Side-chain swaps in a minibinder against a Polynucleobacter lysozyme inhibitor domain

The target is a Polynucleobacter protein containing a C-type lysozyme inhibitor domain.

Target sequence: MSTLLKSASMRTQGALVSLLLTLALWGCDAQAPKVEAIDSQSKTLSCSLNGSPIQIFITKGSLDASVLYEGKEIKVNLLEVKDFYQILMRFDPQIGQLKMNKMGNELTQVKAGNEQVATCVAELKKS

Starting binder, 82 residues: FLEVFLDIVRFRKSLLEQVESPKQKRMVANNLILFMMDFAKMLLAAGVPEEEIEKIIRMVAEINPDMGKAFKKVYEEERAKQ

Backbone model:
């Protein structure tokens, strides 16, 4: 009964269990972002900017969007980068820079080195 | 609002370093030119002295020399339209 000498090689089974645990940790990773592209559906994002309402109109399949702010419609481009969408618009010193998170629910304003974050509500077309 | 403009120039430089595709780089560059045009128009409308304009151009060039050249050209073109 020399099975005990072969039991030292049972560490291979321990490696399998460790591999399975590693896979379980991967599957349980909180970073499982099932975030669809911001232009996957036509939608209107309603946020706040400088204490006033701002709406961002997104057409399905297009990152050329429009913004309604203080009664003006402004043409913009949504530039996708790793962690956010940069909203490319004309220069306005009262607005500064605008970024949208990948979820489409947080608008960040950057002006003169200060950041302000506002929550956005999405209104999808149908459904 | 010079400070806001310079912050945008710095950030657009950073975006050019982050974006990988030529299409995205072109979008950032085109947007930056439009920013420069808008700011140049504001400077001209406010009657900013040429000496101060030269200082602003140098500030942009310190961020990125090519951006400084671009802003100078954009400003001179807008000035010529007066």
């Amino acid at each position: 009964m020399s099975t005990l000498l072969k039991s030292a090689s049972m560490r291979t089974q321990g490696a399998l269990v460790s591999l399975l645990l590693t896979l379980a940790l991967w599957g349980c990773d909180a970073q499982a972002p099932k975030v669809e592209a911001i232009d996957s559906q036509s939608k209107t994002l309603s946020c706040s900017l400088n204490g006033s309402p701002i709406q961002i109109f997104i057409t399905k399949g297009s990152l050329d969007a429009s913004v309604l702010y203080e009664g003006k419609e402004i043409k913009v481009n949504l530039l996708e980068v790793k962690d956010f969408y940069q909203i490319l618009m004309r220069f306005d010193p009262q607005i500064g820079q605008l970024k949208m998170n990948k979820m489409g629910n947080e608008l960040t304003q950057v002006k003169a080195g200060n950041e302000q974050v506002a929550t956005c509500v999405a209104e999808l077309k149908k459904s | 609002f010079l400070e806001v403009f310079l912050d945008i120039v710095r950030f657009r430089k950073s975006l050019l370093e982050q974006v990988e595709s030529p299409k995205q780089k072109r979008m950032v560059a085109n947007n930056l030119i439009l920013f420069m045009m808008d700011f140049a128009k504001m400077l001209l409308a406010a009657g900013v002295p040429e000496e101060e304009i030269e200082k602003i151009i140098r500030m942009v060039a310190e961020i990125n020399p090519d951006m400084g050249k671009a802003f100078k050209k954009v400003y001179e073109e807008e000035r010529a339209k007066q």

The site spans target strands bearing L79, Q86, L88, M89 and Q97, and loops bearing R90, F91, P93, A112 and G113. The binder meets it mainly with two helices. All structures and effects on binding here are a prediction model's informed guesses, not measured results. Each variant is made from, and compared with, the best design so far, called the template.

1. F5L shrinks a residue in the binder's first helix that rests against target F91. The prediction is a regression from the template. No reliable bound arrangement emerges, so we can only infer that leucine fills this space less well than a flat ring.

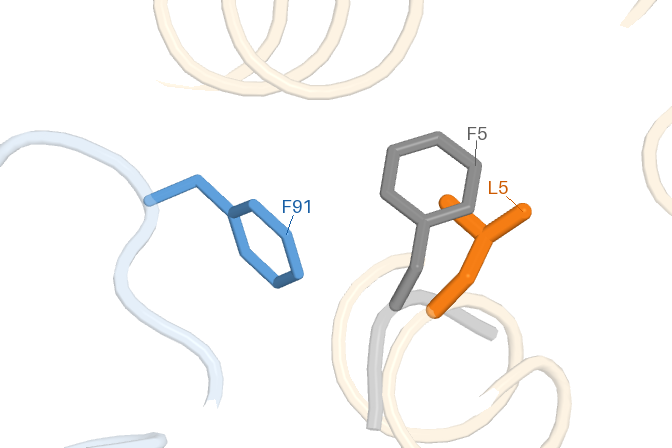
F5L beside target F91, laid onto the template's pose, with the old side chain gray, the new one orange and the target blue. Dashes in these pictures mark polar contacts in a single prediction; a bond that most other predictions lack is treated as absent in the text.

2. N31F, in the second helix, replaces an amide that touches target L88 and hydrogen-bonds to the M89 backbone. We'd expect binding on par with the template's. The ring lies against target V76, N77, L88 and M89, and this packing may offset the lost hydrogen bond.

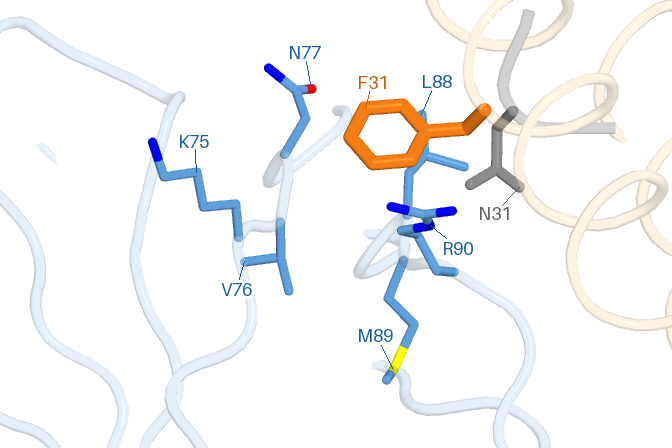
N31F with target V76, N77, L88 and M89.

3. D38Y replaces a second-helix aspartate that packs against target R90 and F91, forming a salt bridge with the first and a hydrogen bond to the backbone of the second. The swap seems to hurt predicted binding. The binder cannot be placed with confidence, plausibly because a bulky, neutral ring cannot pair with arginine as a carboxylate does.

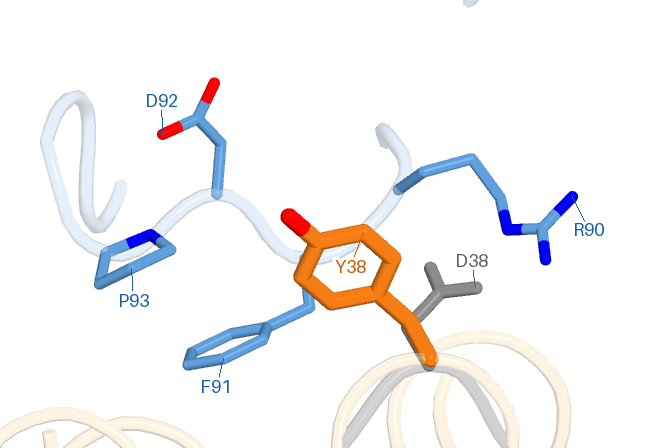
D38Y laid onto the template's pose, near target R90 and F91.

4. F5H puts a smaller, more polar ring where phenylalanine meets target F91. Binding is assessed by the model as level with the template's. Histidine keeps no steady target contact, and some contacts elsewhere lapse, so the contacts do not explain the tie.

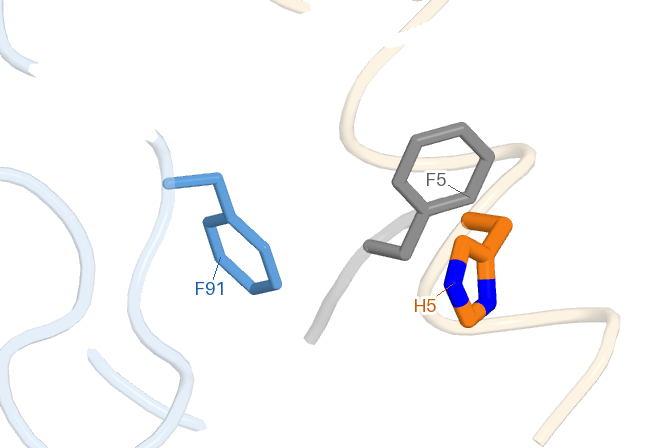
F5H beside target F91.

5. D38W exchanges the aspartate that engages target R90 and the F91 backbone for tryptophan. Modelled in complex, this is seemingly a weaker binder. It finds no dependable pose, and both lost charge and added bulk may contribute.

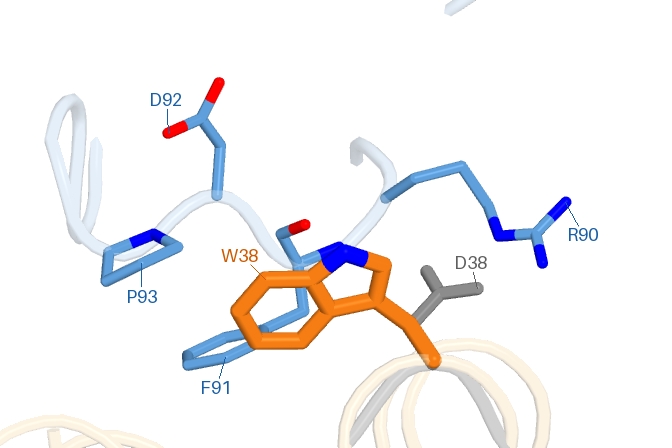
D38W laid onto the template's pose, near target R90 and F91.

6. F1Y adds a hydroxyl to the binder's first residue, which lies in a loop against target P93. The predicted affinity about equals the template's. Tyrosine keeps that contact, and its hydroxyl apparently adds little.

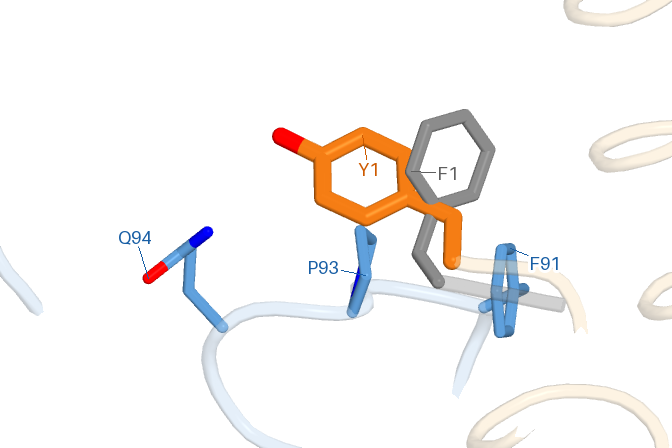
F1Y with target F91, P93 and Q94.

7. V4I enlarges a first-helix residue touching target F91. The prediction is essentially no change from the template. Isoleucine also reaches target P93, but the extra packing is presumably too modest to matter.

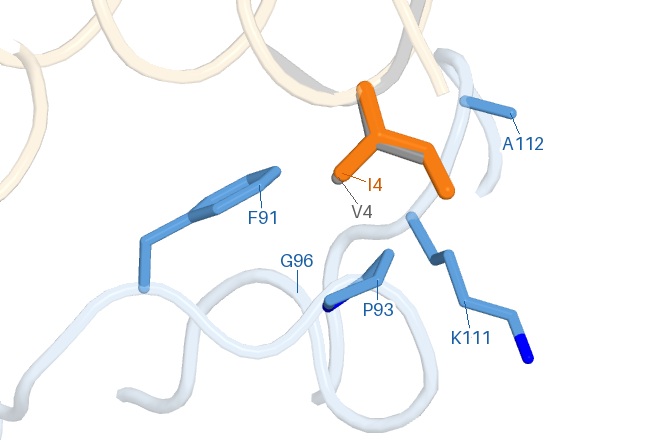
V4I near target F91, P93 and A112, with the old binder laid onto the new pose.

8. N31D turns the amide that contacts target L88 and the M89 backbone into an acid. We'd expect weaker binding than the template's. No trustworthy complex results. Since phenylalanine is tolerated here without the hydrogen bond, the likelier problem is a charge beside the nonpolar L88.

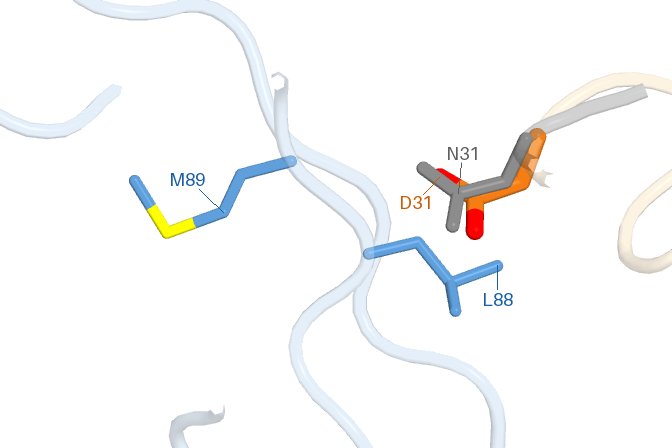
N31D with target L88 and M89.

9. D38E lengthens the acid paired with target R90 and the F91 backbone by one methylene. In the model, this appears to harm binding. The binder's placement becomes uncertain, suggesting that charge alone is insufficient and aspartate's short reach matters too.

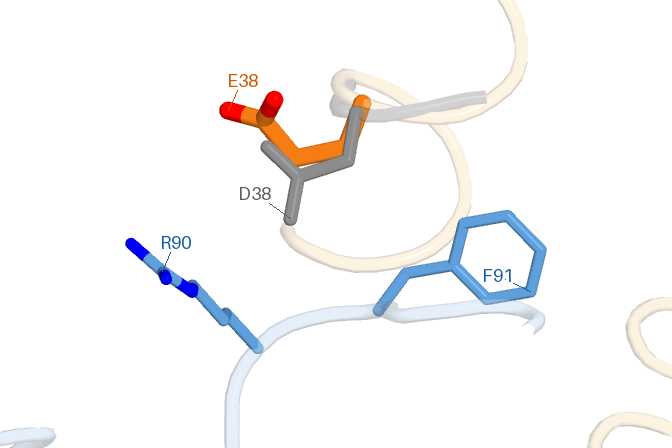
D38E with target R90 and F91.

10. D7Q replaces a first-helix acid that hydrogen-bonds to the backbone of target G113. Computed binding is comparable to the template's. Glutamine keeps that bond, adds one to the target A112 backbone and packs there. Ordering a longer side chain may cancel the gain.

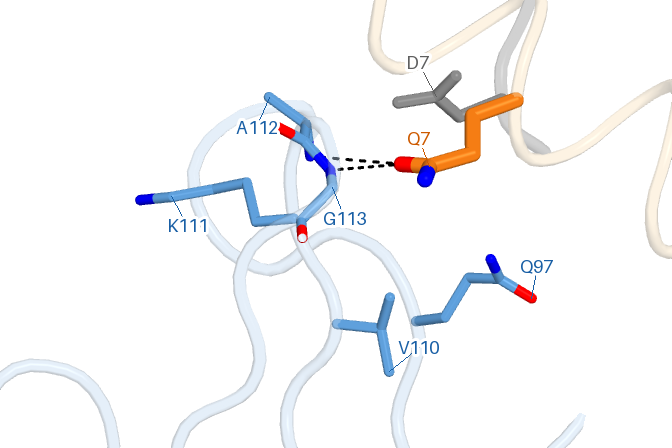
D7Q with target Q97, A112 and G113.

11. R12K changes a first-helix arginine that hydrogen-bonds to target Q97. As modelled, the variant seems no different as a binder. Lysine only grazes target L88 and the pose shifts, so the arginine's bond looks dispensable. The starting design remains the template.

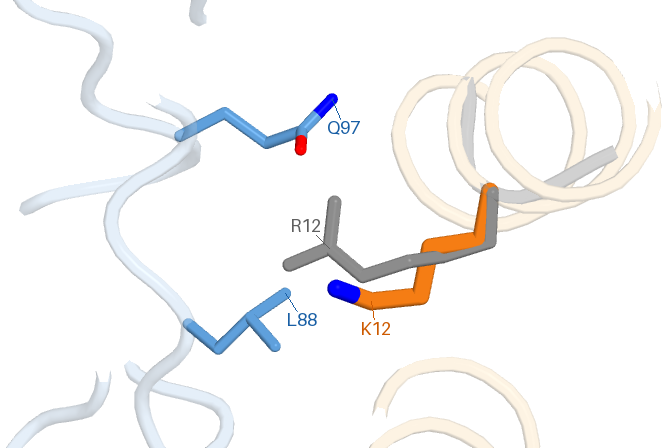
R12K near target L88 and Q97, with the old binder laid onto the new pose.

12. F35S puts serine in place of a second-helix ring lying against target R90 and F91. The predicted affinity exceeds the template's, and the swap is carried forward. Serine touches F91 and hydrogen-bonds to its backbone. Binder R12 gains contact with target L88, and binder M42 with target P93, while other contacts lapse, including binder D38's bond to the F91 backbone. The large ring may have crowded this target loop.

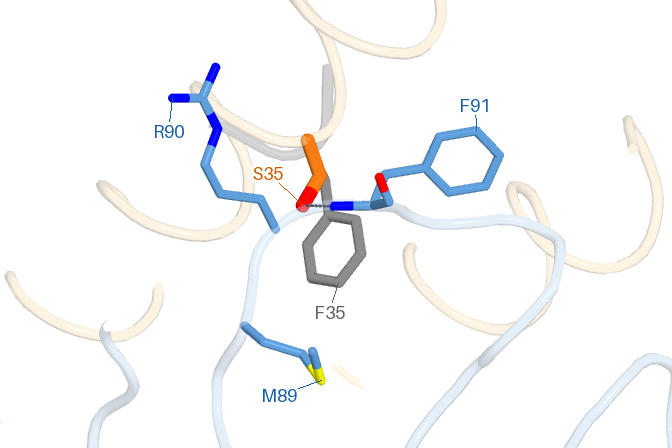
F35S with target M89, R90 and F91.

13. F1M trades the ring resting on target P93 for a flexible, nonpolar chain. The prediction is an improvement, making this variant the template. Methionine touches both target F91 and P93, and binder V4 now meets target A112. Flexibility probably lets the binder's tip settle more snugly.

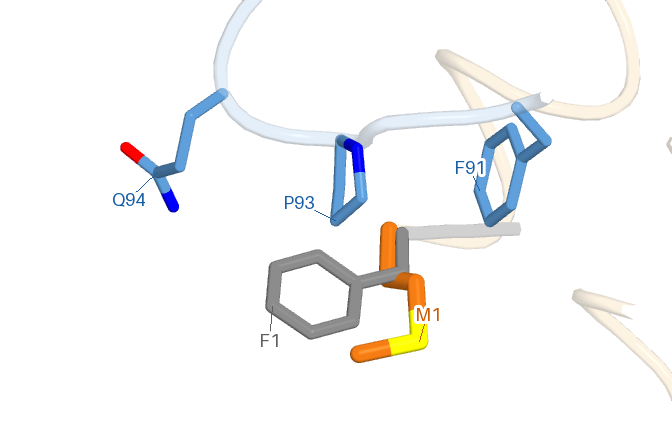
F1M with target F91, P93 and Q94.

14. F11N replaces a first-helix ring that now contacts target Q97 and V110. We'd expect stronger binding than the template's, so this swap is also kept. Asparagine hydrogen-bonds to target Q86 and Q97, and an amide likely suits these glutamines better than a ring. Binder D38 regains its bond to the target F91 backbone, while binder S35 loses its F91 contacts and binder R12 its bond to Q97.

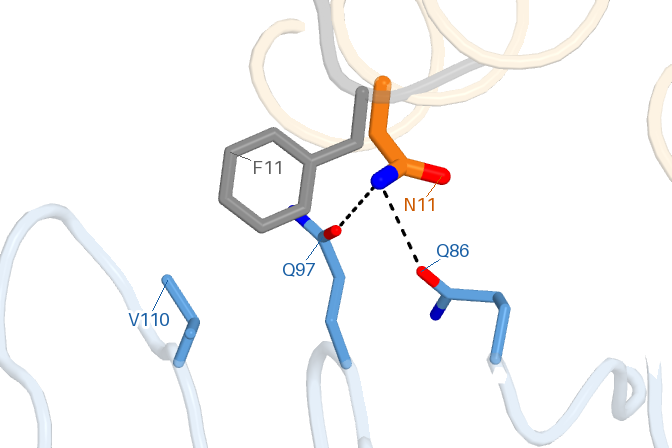
F11N with target Q86, Q97 and V110.

15. I8L moves the branch point of a first-helix side chain lying against target F91 and Q97. This seems not to matter for predicted binding, and the template stands. Leucine keeps both contacts, while hydrogen bonds gained and lost elsewhere may balance out.

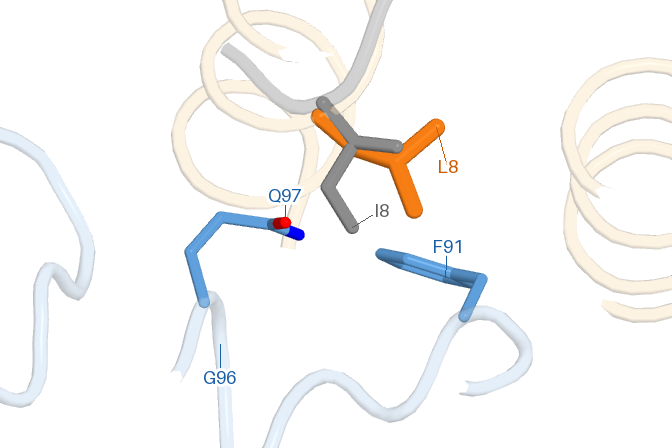
I8L with target F91, G96 and Q97.

16. V19Y enlarges a binder loop residue that touches target L79. Modelled binding is weaker than the template's, so valine stays. Tyrosine keeps the contact and hydrogen-bonds to the target E80 backbone. Binder R12 and S35 gain contacts, but binder D7 and D38 lose bonds to the target backbone, and binder L15 leaves target Q86. Fitting the ring may disturb more than it adds.

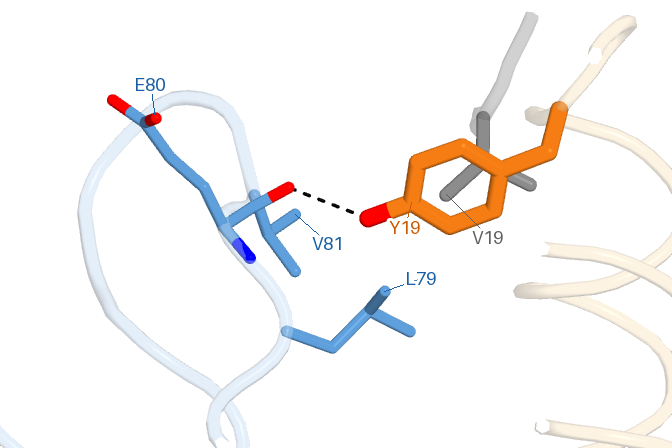
V19Y with target L79, E80 and V81.

The best design is variant 14, which combines F35S, F1M and F11N. It has a confidently modelled interface and is predicted to bind far better than the start.

Final sequence: MLEVFLDIVRNRKSLLEQVESPKQKRMVANNLILSMMDFAKMLLAAGVPEEEIEKIIRMVAEINPDMGKAFKKVYEEERAKQ

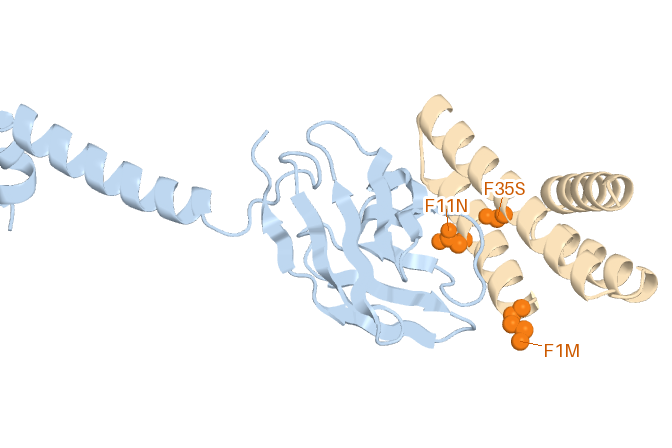
The whole final complex, with the target pale blue, the binder pale orange and the side chains that differ from the start as orange spheres.

The predictions favor a nonpolar cradle for target F91 and P93, built from binder M1, V4, F5, I8, F39 and M42. Methionine does better than either ring tried at position 1, and positions 4 and 8 accept similar aliphatic residues. Position 5 tolerates histidine but not leucine. Along the strands, binder R12, L15, V19, Q24 and M27 cover target L79 and L88.

They also favor short polar side chains in the binder: aspartate at 38 for target R90 and the F91 backbone, asparagine at 11 for target Q86 and Q97, and serine at 35, perhaps mainly for its small size. Position 31 takes a neutral residue, either asparagine or phenylalanine. The choices to avoid are an acid at 31, a longer acid or a large ring at 38, phenylalanine at 11 or 35, and tyrosine at 19.